Student: The target is HpaR, the homoprotocatechuate degradation operon regulator from Rugamonas.

Target sequence: MPHQIHYPNLPQRLLKARDNLMAQFRPILHQFGVTEQQYRILRVLDEHAELEPREIVELCQMLAPSLSGVLARMEEVGMVARQRVELDQRRVMVRLAPAGAALLARMGPLIDQQYARMEQAWGGDAFARLLAALDEFNRAAGLPLAAAALPAPAARGDTED

Starting minibinder: NIERQIRNLYWLFRELAKLIKEREDAKKRGDSKEKLRKLDELIEGLKKYIIKRYKKVIAEAAQ

Tutor: Every structure here is computed, and every effect comes from comparing predicted interfaces rather than from measurement.

Student: What does E41→D do in the binder's second helix?

Tutor: It is predicted to be harmless. Neither glutamate nor the shorter aspartate keeps a steady contact with the target, so the edit retains the charge and has little to disturb. The starting sequence remains the best design so far.

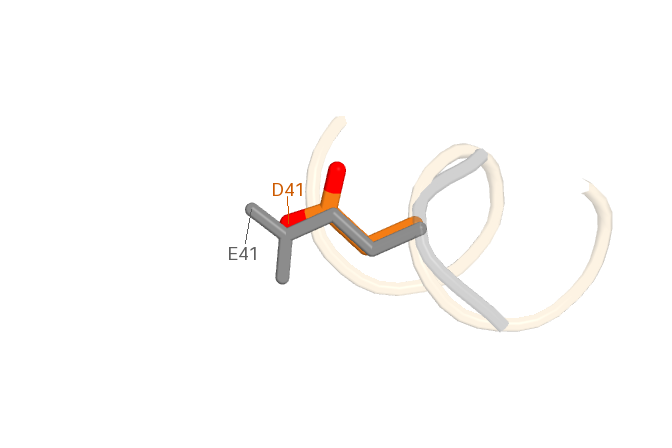
E41→D, with the old side chain in gray and the new one in orange; target residues, blue in these close-ups, are too distant to appear here. These views use one predicted model apiece and draw its polar contacts as dashes; the description keeps to bonds found in a majority of the models.

Student: And R7→N, in the first helix?

Tutor: Predicted binding stays about the same, and the edit is not kept. Binder R7 forms a salt bridge with target E50, which asparagine gives up. Binder R4 picks up a salt bridge to that same glutamate, though it loses its hydrogen bond to the E50 backbone. New charge pairs also link binder E41 to target R106 and binder K52 to target D46, so these may offset the losses.

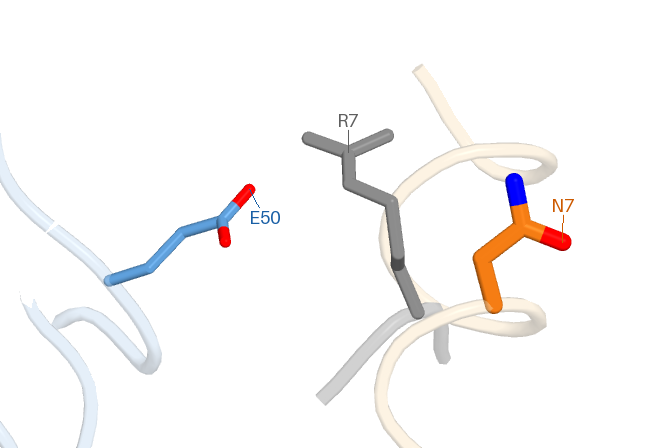
R7→N beside target E50.

Student: How does L46→M fare in the second helix?

Tutor: This mutant is predicted to bind about as well as the best design so far, so leucine stays. Both side chains rest against target P98, while some polar contacts shift elsewhere. Methionine is nonpolar, flexible and close to leucine in size, which probably lets it cover the proline ring in much the same way.

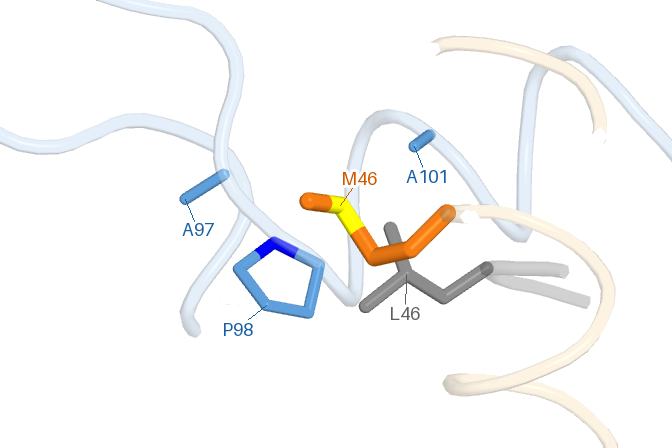
L46→M with target A97, P98 and A101.

Student: What about L46→Y?

Tutor: Tyrosine is predicted to weaken binding. It still meets target P98, adds packing on A97 and A101, and hydrogen bonds to the backbone of target L96. However, binder Y49 loses its hydrogen bond to target D46, and binder R4 loses its bond to the backbone of target E50. The larger ring may shift the binder unfavorably, so extra local contacts need not make a better interface.

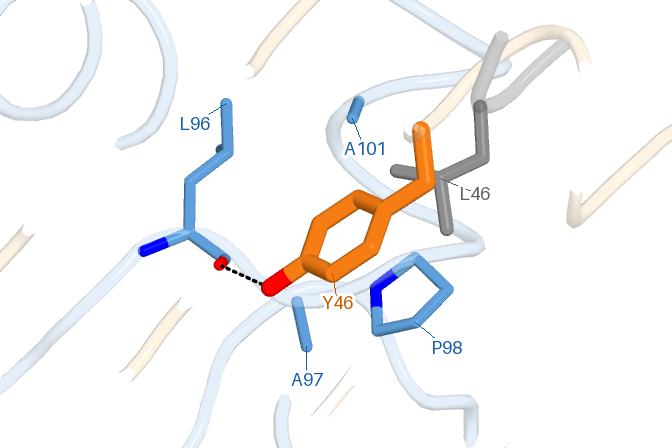
L46→Y with target L96, A97, P98 and A101.

Student: What happens with E15→H in the first helix?

Tutor: The prediction is that it is harmful. Histidine lies against target P98 just as glutamate does, but binder R7 now sits near the similarly positive target R95. That repulsion, or an awkward fit for the ring, could contribute, although the contacts give no firm explanation.

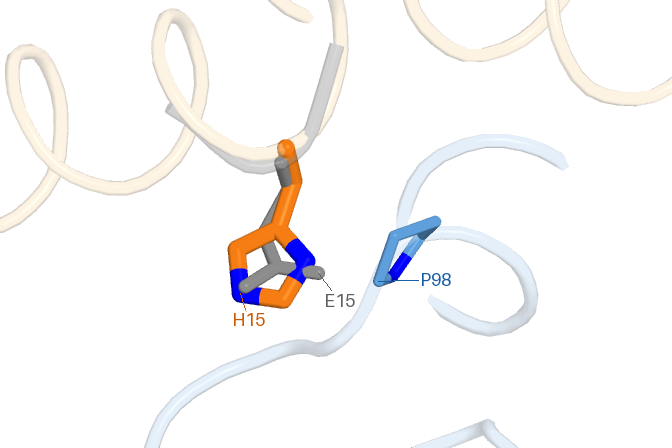
E15→H next to target P98.

Student: And Y49→W, in the second helix?

Tutor: It is predicted to weaken binding greatly. Binder Y49 hydrogen bonds to target D46 and packs against D46, L96, A101 and L104, so it serves both an acid and a nonpolar patch. Tryptophan is bulkier and has no hydroxyl, and it may simply not fit. The mutant has no reliable predicted placement on the target, so its contacts are unknown.

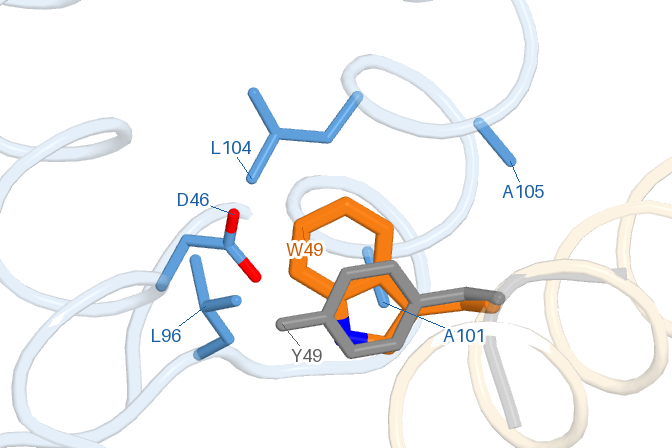
Y49→W laid onto the earlier design's pose, with target D46, L96, A101, L104 and A105.

Student: What does Y49→N do?

Tutor: Asparagine is also predicted to be very harmful, and again the binder's position on the target becomes too uncertain to describe. Asparagine can form hydrogen bonds, but it is short and has no broad nonpolar face. It presumably cannot span the distance to target D46 while covering the leucines and alanine that tyrosine covers.

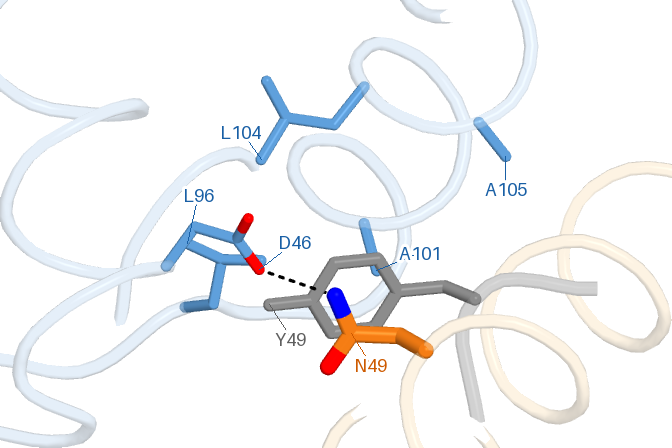
Y49→N with target D46, L96, A101, L104 and A105.

Student: How about L46→E?

Tutor: Weaker binding is predicted. Glutamate still touches target P98, but binder Y49 stops packing on target D46, and a new salt bridge from binder K52 to D46 does not rescue the mutant. A charge is probably costly beside the nonpolar proline. Taken with methionine and tyrosine, this suggests that binder position 46 suits a medium-sized, nonpolar side chain.

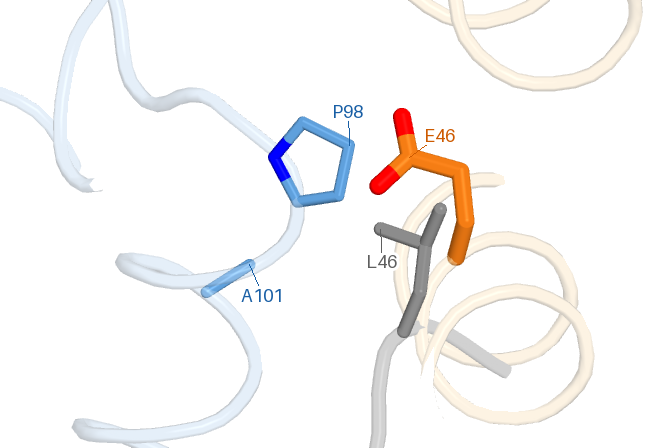
L46→E with target P98 and A101.

Student: What is the effect of E15→A?

Tutor: This one is predicted to be harmless, though no improvement, so it is not carried forward. Alanine only grazes target P98, where glutamate packs, and binder W11 now meets the proline. The acid therefore seems dispensable. Histidine's penalty more likely comes from what it adds than from what it removes.

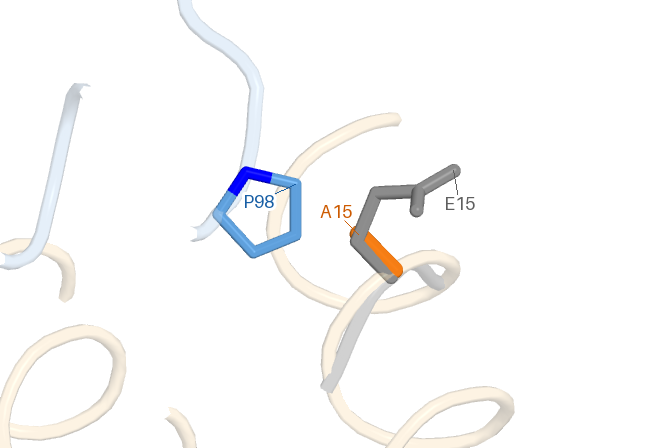
E15→A next to target P98.

Student: And Y49→R?

Tutor: Arginine is predicted to weaken binding. You might expect it to pair with target D46, but it hydrogen bonds to the backbone of target L96 and keeps only A101 of tyrosine's packing partners. Binder E15 and L46 also come off target P98, and binder L42 comes off target A99. The binder appears to settle differently without tyrosine's combination of ring and hydroxyl.

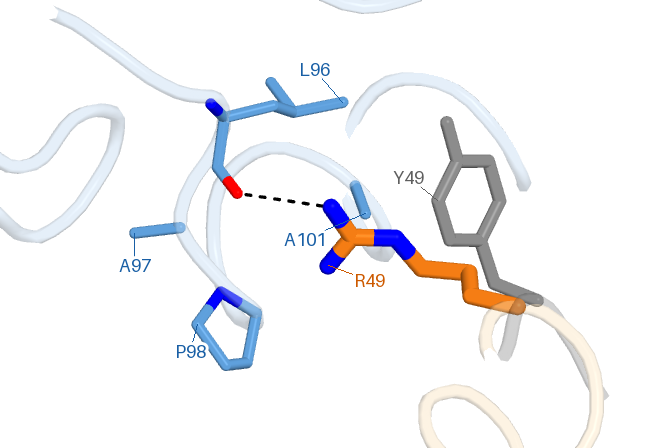
Y49→R, with the old binder laid onto the new pose, among target L96, A97, P98 and A101.

Student: What comes of L19→H in the first helix?

Tutor: It is predicted to be harmful, so the starting sequence is still the best design so far. Histidine takes over leucine's contact with target P98, but binder Y49 loses both its hydrogen bond and its packing with target D46. A polar, rigid ring may sit less well on the proline, with effects that reach the other helix.

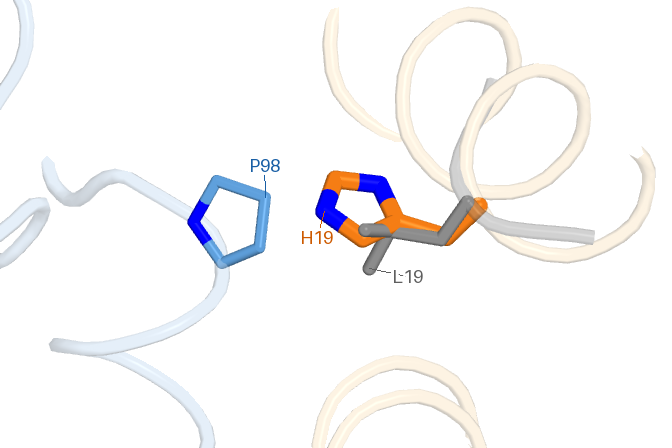
L19→H against target P98.

Student: What does N8→G do in that same helix?

Tutor: It is predicted to strengthen binding greatly, and this mutant becomes the best design so far. Asparagine packs against target A49, whereas glycine hardly reaches it. Meanwhile binder R53 adds packing to its polar contacts with target D46.

Student: Why would removing a side chain help?

Tutor: Asparagine may act as a spacer, and without it the helix could lie closer to the target loop containing A49. Glycine usually costs some helix stability, but the better fit may outweigh that. This is an inference, since the contact changes are modest for so large an effect.

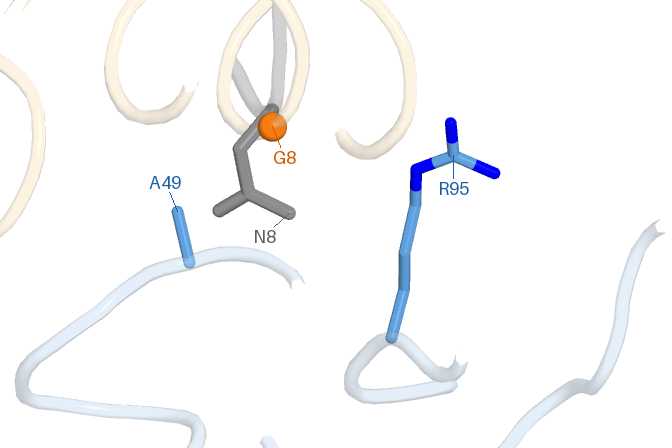
N8→G with target A49 and R95.

Student: With G8 carried forward, what about Q5→L?

Tutor: No real change in binding is predicted, and glutamine stays. In the best design so far, binder Q5 hydrogen bonds to the backbone of target E47. Leucine cannot do that and only brushes target E47, H48 and A49, while binder R53 loses its packing on target D46. Neither lost contact seems essential.

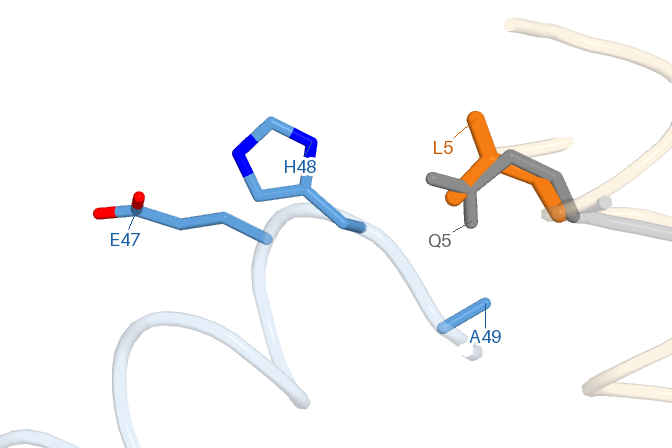
Q5→L with target E47, H48 and A49.

Student: How does R7→Y compare?

Tutor: The edit is predicted to weaken binding. Binder R7 now both packs on target E50 and forms a salt bridge with it, while tyrosine makes only glancing contact. Losing that pairing cannot be assumed to be the whole reason, because asparagine is tolerated here in the starting design. There, binder R4 takes over the salt bridge, and no such compensation appears in this mutant.

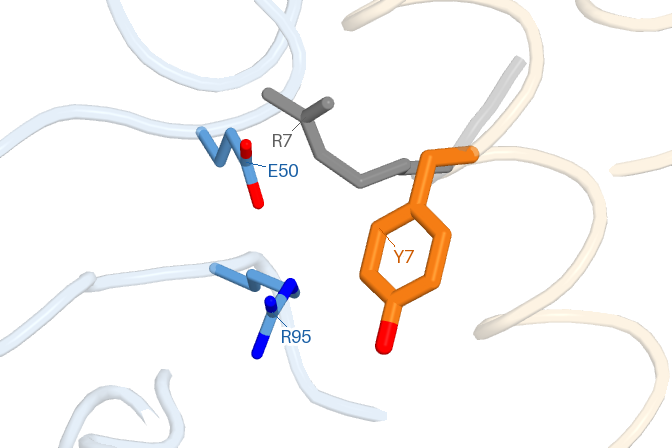
R7→Y with target E50 and R95.

Student: And W11→F, also in the first helix?

Tutor: Phenylalanine is predicted to be helpful, giving a new best design so far with both G8 and F11. Tryptophan packs on target A81, R95, L96 and A97. Phenylalanine keeps A81 and R95, leaves L96 and A97, and gains Q83. The smaller ring may sit more comfortably on these target strands, where the long nonpolar stretch of R95 offers a good surface for an aromatic group.

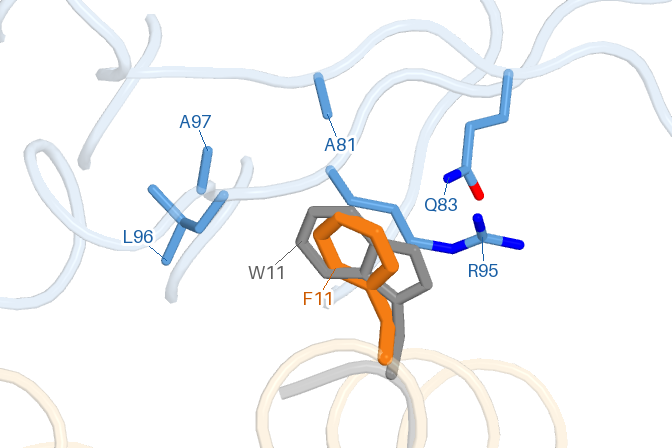
W11→F with target A81, Q83, R95, L96 and A97.

Student: What does L19→F do on that background?

Tutor: It is predicted to be harmful, so leucine is kept. The ring still packs on target P98, but binder F11 loses target Q83 and meets target A97, which binder L12 now touches too. The extra bulk may nudge the first helix out of place. Since histidine also fares worse, ring shape could matter here as well as polarity.

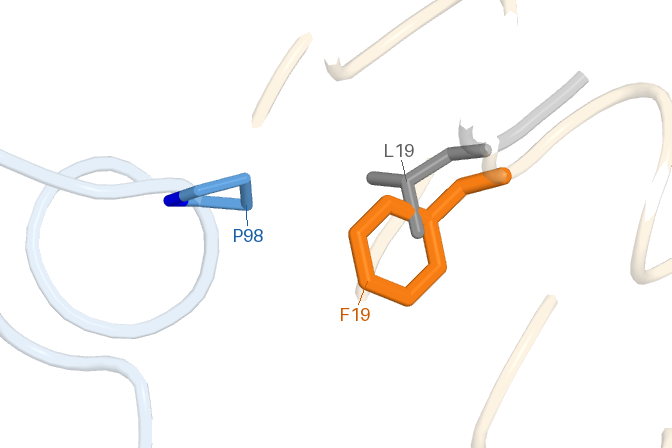
L19→F against target P98.

Student: What about K52→Y in the second helix?

Tutor: Tyrosine is predicted to weaken binding, and the edit is dropped. Binder K52 has no lasting target contact, while tyrosine hydrogen bonds to target D46 and packs against it. Those gains do not explain the result. Possibly the positive charge helps near this acidic region, or D46 is already well served by binder Y49 and R53.

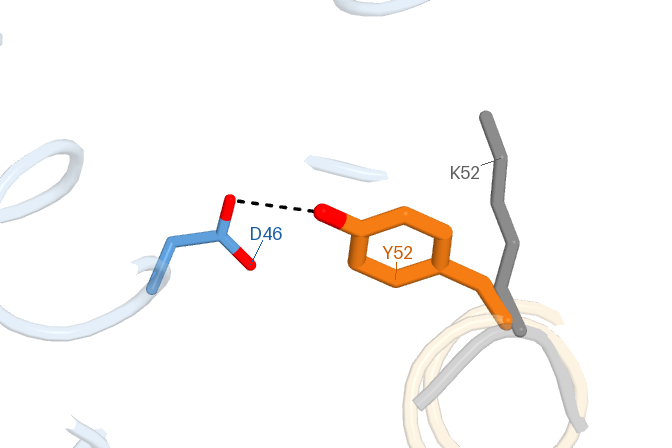
K52→Y beside target D46.

Student: Which design comes out best overall?

Tutor: The one carrying N8→G/W11→F. It is predicted to bind far more strongly than the start, and its modelled interface is confident.

Final sequence: NIERQIRGLYFLFRELAKLIKEREDAKKRGDSKEKLRKLDELIEGLKKYIIKRYKKVIAEAAQ

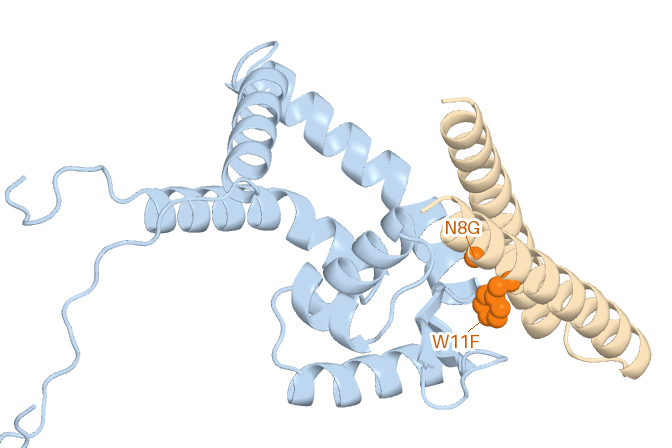
The final complex, with the target in pale blue, the binder in pale orange and the side chains that differ from the start as orange spheres.

Student: So what does this target want from a binder?

Tutor: The predictions favor tyrosine at binder position 49, with its ring on target L96, A101 and L104 and its hydroxyl bonded to target D46. Tryptophan, asparagine and arginine all fall short there. Around target P98, they favor medium-sized nonpolar side chains: leucine at binder 19, and leucine or methionine at 46. Binder L42 also packs there, though it is untested.

Along the first helix, the predictions favor less bulk, with glycine at 8 facing target A49 and phenylalanine at 11 on target A81, Q83 and R95. Binder arginines meet the target's acids, R4 pairing with E55, R7 with E50 and R53 with D46, although only R7 is tested. Binder positions 5, 15 and 41 tolerate leucine, alanine and aspartate, respectively.

The predictions argue against rings at binder 15, 19 and 46, glutamate at 46, and tyrosine at 7 or 52. They favor side chains that fit without displacing their neighbors, even when a larger one would touch more of the target.